Mutation trials on a minibinder against a Polynucleobacter GNAT-family acetyltransferase

Target sequence: MYKTSNTFPLNTTPVLVLELSITHIEQIRAHLLSLSEEDRLLRFGMFASDLFIENYVSSFDFGHDVFFGVFNNALSLIGFAHLGYSSSQGKSFNDAEFGVSVSESGRGIGIGTALFKRAAMHCRNSNIGILYVHCLSSNQGMMHIARKAGMVVEKSHGEAEAHLRIKPGNQASLIRETLDSHVAVIDYSIKETFQQVLKMALRLYKPRKFI

Starting design, 63 residues: DAERERRAKEYGELERRLAKHQRNLALAEKSPGGRDAPNARVARAQIEETRRDMREIERLDAQ

Here is the predicted structure of the unmutated complex.
């Protein structure tokens, strides 16, 4: 008995995106500091020293901006997104700006796209009319995300801006965001519990050196 | 009229780009070297380029 291509594939692992809070600040710092010089250039549009990154992380306002993350089983942050407000003066709607970085170990499994889709859903439920991305025009990863999302891309002077008009939220979109949020929280909690159990097991199994 | 609408859209893009570069400059200037930090110099160049483009649109709209 065989299932058709319309059935849910076995062993598929969806990318779960968690909304971050101040409790994740050390994981965010570690992720950003782990980026190569090239990845930092692509993320920030300029060279970003370790101190520049420390300043960026210290500037976070979790009460104003929204942050998303994807974690591996060790609770290392392997994908990170920053959704910031960008007001269009004289406009009838609010705007948002999306920034994303994905660790080398997390590439090739759709993490950047998952982060974008999650941020766009949040925009939809938050009365955001347009979602913007600013990046170097050489940023092929972000250009790929923008094309897949159907964004309108404008290039000028080695830089690019992409935008997506966000349709208004409804009851279904609110329910979906709530469910996605709960699933991600549950997943994180399971990983956290497993890490605590593993840490305790290692303490019991490896006697301390007393020399 | 259509041309003015295109320039208004481009001006909005430039305003968002300017704001991004200004945020980057602020972060860069907190580093050792301050205003002379290498990335602060890059950010200032990006700001000036963006401001030049904005001034050109302002000139065309003033005609």

The site had a hydrophobic patch around the target's Phe44, Met46, Leu51, Phe52 and Tyr56, and a largely acidic region where Glu97, Glu154, Glu159 and Glu161 accompanied Tyr132 and His134. The binder's first helix spanned both, while its loop and second helix touched the hydrophobic side. All structures and binding outcomes here were computed predictions, and none was measured.

Trial 1. Arg16Leu and Val42Met were applied to the starting design. Arg16 had lain against the target's Tyr132 and His134 and formed a salt bridge with Glu161; Val42 had touched the target's Met46. The variant was a far poorer predicted binder and was dropped. It had no reliable placement on the target. Leucine cannot pair with a carboxylate, which may explain the loss, though the longer side chain at 42 could also have contributed.

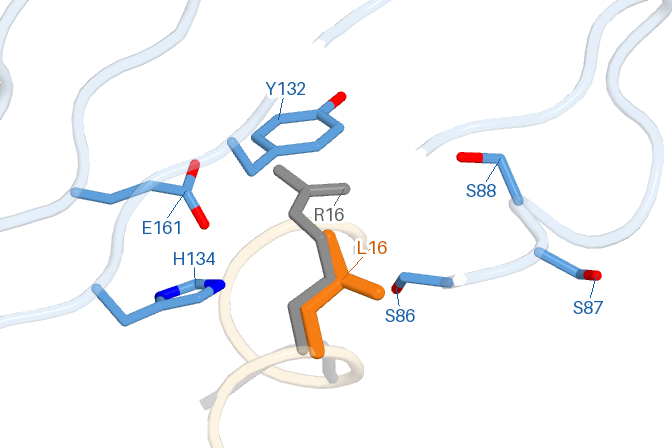
Arg16Leu laid onto the earlier pose near the target's Tyr132, His134 and Glu161, with the old side chain gray, the new one orange and target residues blue. Each close-up shows one of several predicted models, with close polar atoms joined by dashes; a bond that most other predictions lack is treated as absent in the text.

Trial 2. Arg16Glu, Asn24Asp and Leu27Phe were combined. Arg16 had paired with the target's Glu161, Asn24 had hydrogen-bonded to the Phe44 backbone beside Met46 and Phe52, and Leu27 had rested on Phe52, Asn55 and Tyr56. Together the mutations were expected to reduce affinity sharply, and none was kept. The complex could not be modelled with confidence. Plausibly Glu16 repelled the acidic region, Asp24 put charge against the hydrophobic patch, or Phe27 was too bulky.

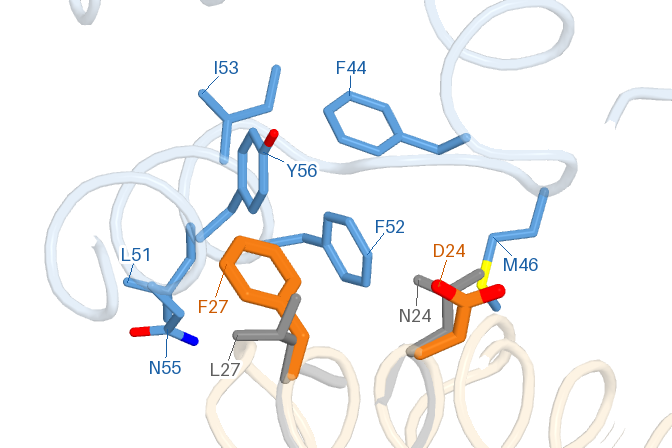
Leu27Phe and Asn24Asp laid onto the earlier pose, with the target's Phe44, Met46, Phe52, Asn55 and Tyr56.

Trial 3. Leu27Gln and Lys30Ser altered the end of the first helix, where both old residues had touched the target's Asn55 and Leu27 had also covered Phe52 and Tyr56. A much poorer predicted binder resulted, so the starting design stood. No dependable binding geometry emerged. Polar glutamine probably suited the aromatic rings less than leucine, and serine may have been too short to reach Asn55.

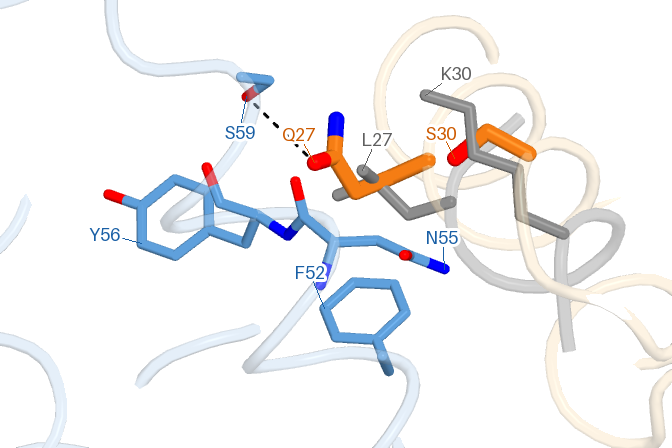
Leu27Gln and Lys30Ser beside the target's Phe52, Asn55, Tyr56 and Ser59.

Trial 4. Arg17Tyr was paired with Ala28Trp. Arg17 had formed a salt bridge with the target's Glu159 and a hydrogen bond to the Ser156 backbone; Ala28 had sat against Phe52. This pair was expected to reduce affinity greatly and was discarded. Its position on the target was uncertain. Tyrosine gave up the charge, and tryptophan may not have fitted a space occupied by a methyl group.

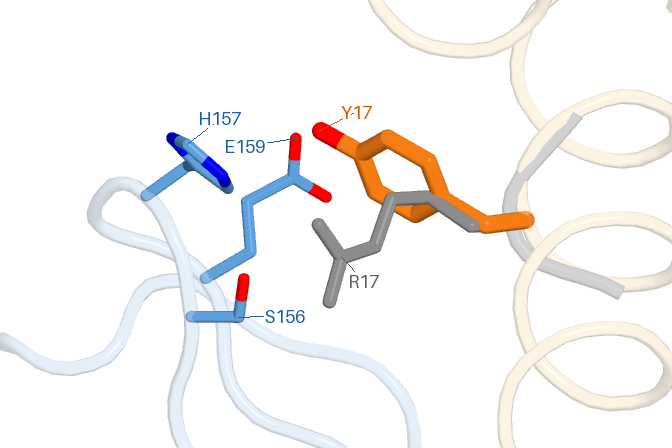
Arg17Tyr laid onto the earlier pose near the target's Ser156, His157 and Glu159.

Trial 5. Arg17Lys, Arg23Tyr and Asn39Met came next. The arginines had paired with the target's Glu159 and Glu97, respectively, and Asn39 had touched Met46. The design was a far poorer predicted binder and was set aside. Without a trustworthy model the cause remained open, although the salt bridge from position 23 was no longer possible and lysine might not have reproduced the bonding of Arg17.

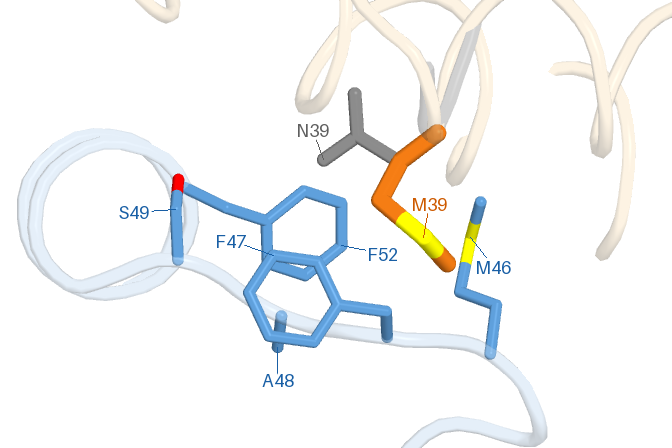
Asn39Met laid onto the earlier pose among the target's Met46, Phe47, Ala48, Ser49 and Phe52.

Trial 6. The mutations were Arg17Pro, Lys20Leu and Glu49Leu. Arg17 had engaged the target's Ser156 and Glu159, Lys20 had hydrogen-bonded to the His134 backbone, and Glu49 had no steady partner. They were expected to reduce affinity severely and were not retained. The binder found no convincing pose. Proline likely disturbed the first helix, and neither it nor Leu20 could donate a side-chain hydrogen bond.

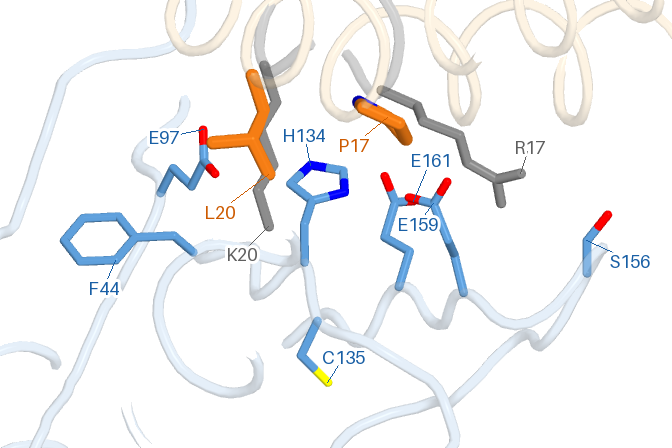
Arg17Pro and Lys20Leu laid onto the earlier pose near the target's Glu97, His134, Ser156 and Glu159.

Trial 7. Arg16Lys and Arg17Lys replaced the binder's salt-bridge partners for the target's Glu161 and Glu159. The variant was a poorer predicted binder, leaving the starting design in place. Its docking was unreliable even though the charge was unchanged. This suggested that at least one position needed arginine's reach or its flat guanidinium group, which can donate hydrogen bonds in several directions.

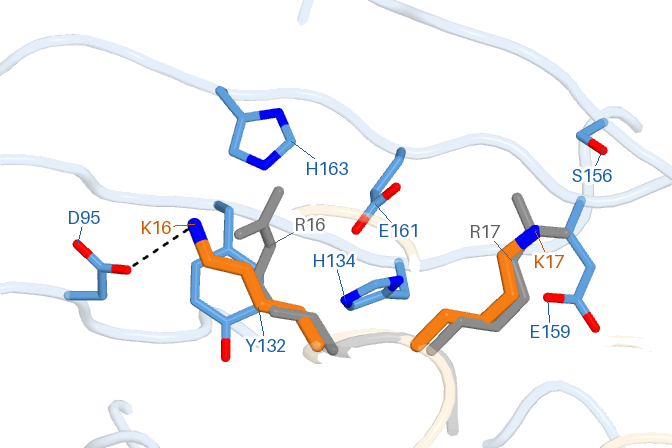
Arg16Lys and Arg17Lys with the target's Tyr132, His134, Ser156, Glu159 and Glu161.

Trial 8. Glu29Leu accompanied Gln46Lys. Glu29 had made no steady target contact, while Gln46, in the second helix, had hydrogen-bonded to the backbone of the target's Gly45. The pair was expected to enhance affinity and gave the best design so far. Lys46 formed a salt bridge with the target's Glu159, although the binder's Glu49 now lay near that same acid; Leu29 made no lasting contact. Both mutations made the binder more positive, which may have suited the acidic region, but their effects were not separated.

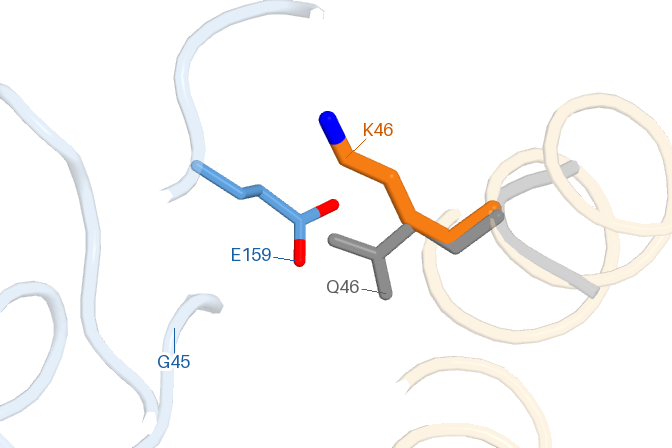
Gln46Lys with the target's Gly45 and Glu159.

Trial 9. Asn24Trp and Asp53Thr were added to the trial 8 design. Asn24 had bonded to the target's Phe44 backbone and touched Met46 and Phe52; Asp53 had hydrogen-bonded to the target's His157. This was a better predicted binder and became the best design so far. Trp24 kept the backbone bond and packed against Phe44, Met46, Phe52 and Tyr56, while Thr53 rested on His157. The binder's Lys20 gained a salt bridge to Glu97 and its Glu10 a bond to Ser156, though its His21 lost a bond to Glu159. Broader hydrophobic burial, removal of another negative charge, or both may have helped.

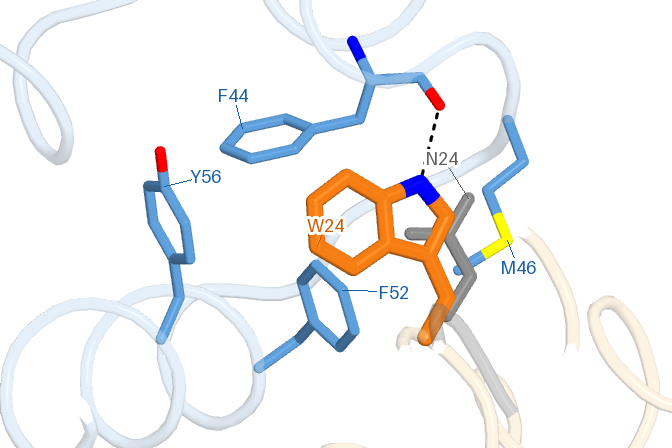
Asn24Trp among the target's Phe44, Met46, Phe52 and Tyr56.

Trial 10. Glu15Gln, Lys20Tyr and Trp24Asn were tried on the trial 9 design. Glu15 had lacked a steady partner, Lys20 had engaged the target's Glu97 and His134, and Trp24 had covered the hydrophobic patch. The set was expected to reduce affinity greatly and was dropped. No secure placement was found, perhaps because a salt bridge and a large buried ring were removed together.

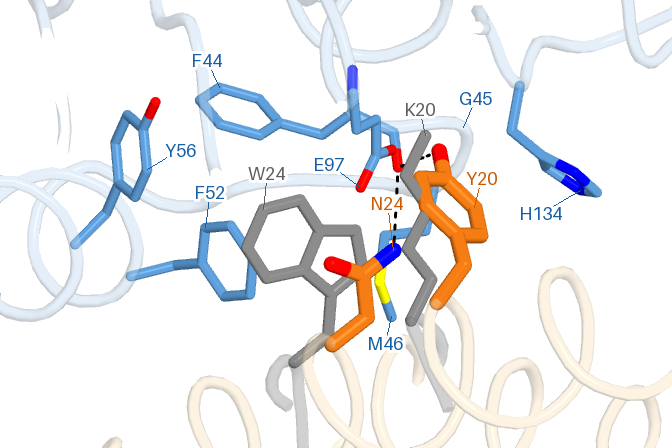
Trp24Asn and Lys20Tyr near the target's Phe44, Met46, Phe52, Glu97 and His134.

Trial 11. Lys20Tyr and Trp24Asn alone were applied to the trial 9 design, replacing the same partners of the target's Glu97, His134 and hydrophobic patch. The variant was a far poorer predicted binder and was not kept. Its pose was again unresolved, so these two mutations sufficed for the loss without Glu15Gln.

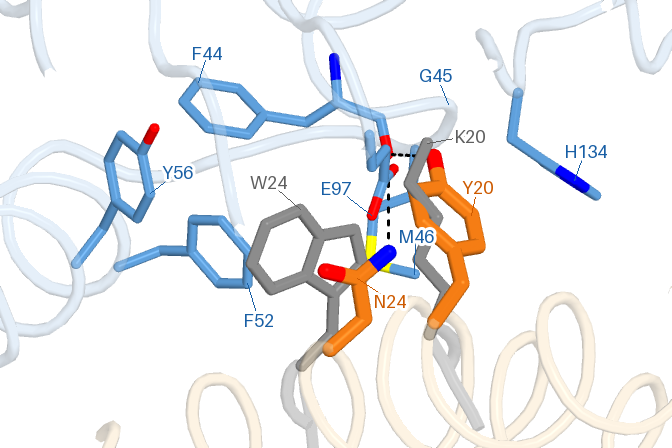
Trp24Asn and Lys20Tyr with the target's Phe44, Gly45, Tyr56, Glu97 and His134.

Trial 12. Glu13Asp and Pro32Gln were tested together. Glu13 had lain against the target's like-charged Glu154 and Glu161, and Pro32, in the loop, had touched the target's Leu51. They were expected to reduce affinity, and the trial 9 design remained ahead. Asp13 hydrogen-bonded to the target's His163 but stayed close to Glu161, while Gln32 had no steady contact. The binder's Arg16 gained a salt bridge to Asp95 and its Glu10 lost the Ser156 bond. With gains and losses mixed, the contacts gave no clear explanation; a more flexible loop was one possibility.

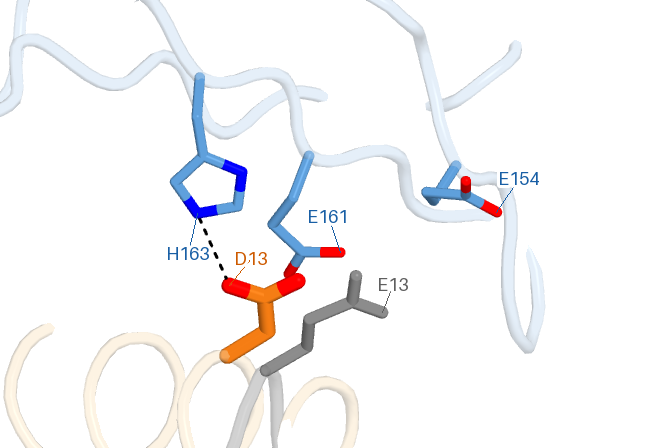
Glu13Asp near the target's Glu154, Glu161 and His163.

Trial 13. Lys20Tyr, Trp24Asn and Asn39Leu were made in the trial 9 design. There Lys20 had engaged the target's Glu97 and His134, Trp24 had covered the hydrophobic patch, and Asn39 had hydrogen-bonded to Phe47 and Ser49 while touching Phe52. The combination was a better predicted binder and became the best design so far. Leu39 packed against the target's Met46, Ala48 and Phe52. Tyr20 lay on His134, both it and Asn24 bonded to the Phe44 backbone, and the binder's His21 regained Glu159. Only Asn39Leu distinguished this variant from trial 11, so it accounted for the reversal in this background. Leucine probably supplied hydrophobic cover that had been lost with the tryptophan.

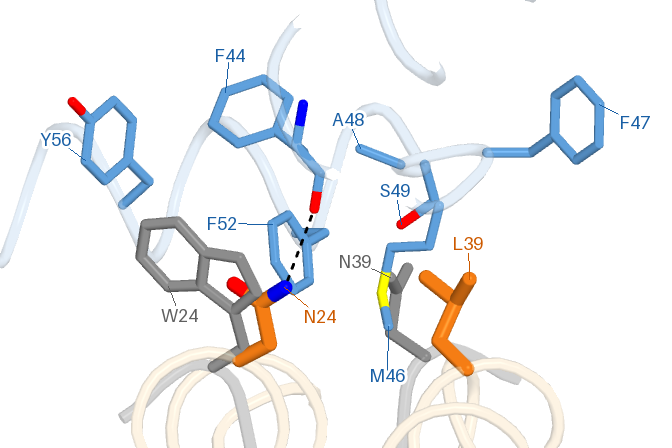
Asn39Leu and Trp24Asn with the target's Phe44, Met46, Ala48, Ser49 and Phe52.

Trial 14. Arg23His and Ala28Ile were applied to the trial 13 design. Arg23 had formed a salt bridge with the target's Glu97, and Ala28 had touched Phe52. The pair was expected to reduce affinity steeply and was discarded. His23 had no steady partner. Ile28 reached the target's Met46 as well as Phe52, but the binder's Leu39 lost Ala48 and Phe52, and its Val42 lost Met46. Isoleucine may have crowded out the second helix, compounding the missing salt bridge.

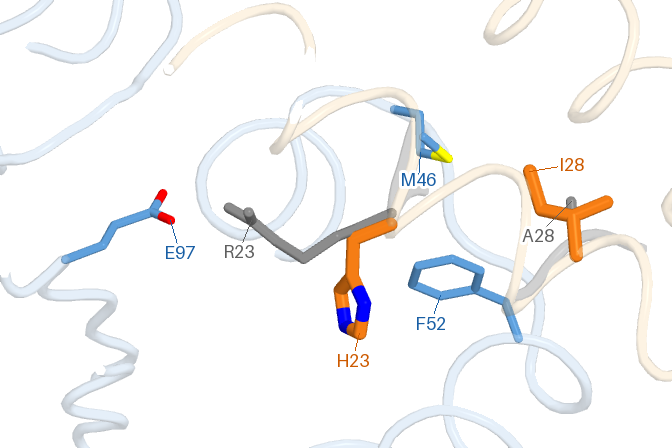
Ala28Ile and Arg23His with the target's Met46, Phe52 and Glu97.

Trial 15. Asp36Lys, Val42Tyr and Lys46Tyr changed the second helix. Asp36 had hydrogen-bonded to the target's Ser49 and the Phe52 backbone, Val42 had rested on Met46, and Lys46 by then only grazed Glu159. A far poorer predicted binder resulted, and the mutations were dropped. No credible complex was obtained. Lysine could not accept hydrogen bonds as aspartate does, and the tyrosines may have been too large.

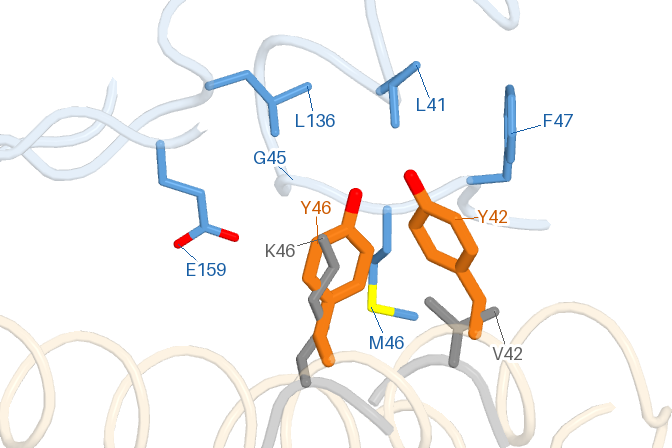
Val42Tyr and Lys46Tyr near the target's Gly45, Met46, Phe47 and Glu159.

The best design overall came from trial 13. It carried Lys20Tyr, Glu29Leu, Asn39Leu, Gln46Lys and Asp53Thr, with position 24 back to asparagine. It was a far better predicted binder than the start, with a confidently modelled interface.

Final sequence: DAERERRAKEYGELERRLAYHQRNLALALKSPGGRDAPLARVARAKIEETRRTMREIERLDAQ

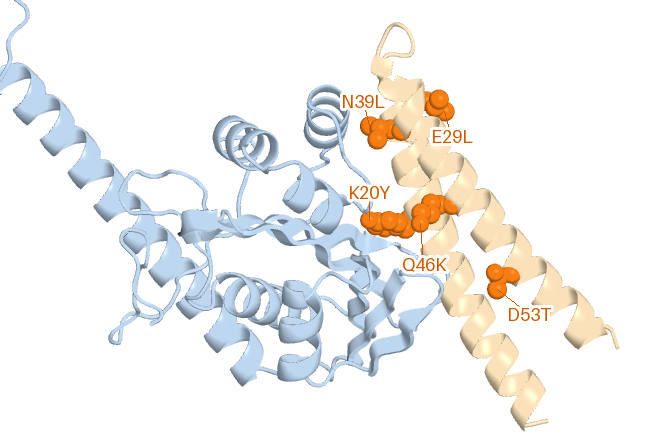
The whole final complex, with the target pale blue, the binder pale orange and side chains differing from the start as orange spheres.

For the target's acidic region, the predictions favored arginines at binder positions 16, 17 and 23, facing Glu161, Glu159 and Glu97. For the hydrophobic patch around Met46 and Phe52, they favored Leu27, a small Ala28 and Val42, together with either Trp24 alongside Lys20 or, better, Leu39 alongside Tyr20 and Asn24. Both arrangements kept a hydrogen bond from position 24 to the target's Phe44 backbone, and in the preferred one the binder's Asp36 also bonded to Ser49. The predictions disfavored replacing those arginines, even with lysine at 16 and 17, enlarging positions 28 or 42, exchanging Leu27 for a polar or aromatic residue, and combining Tyr20 with Asn24 while Asn39 remained. Because mutations came in groups, most of these single-position preferences remained inferences.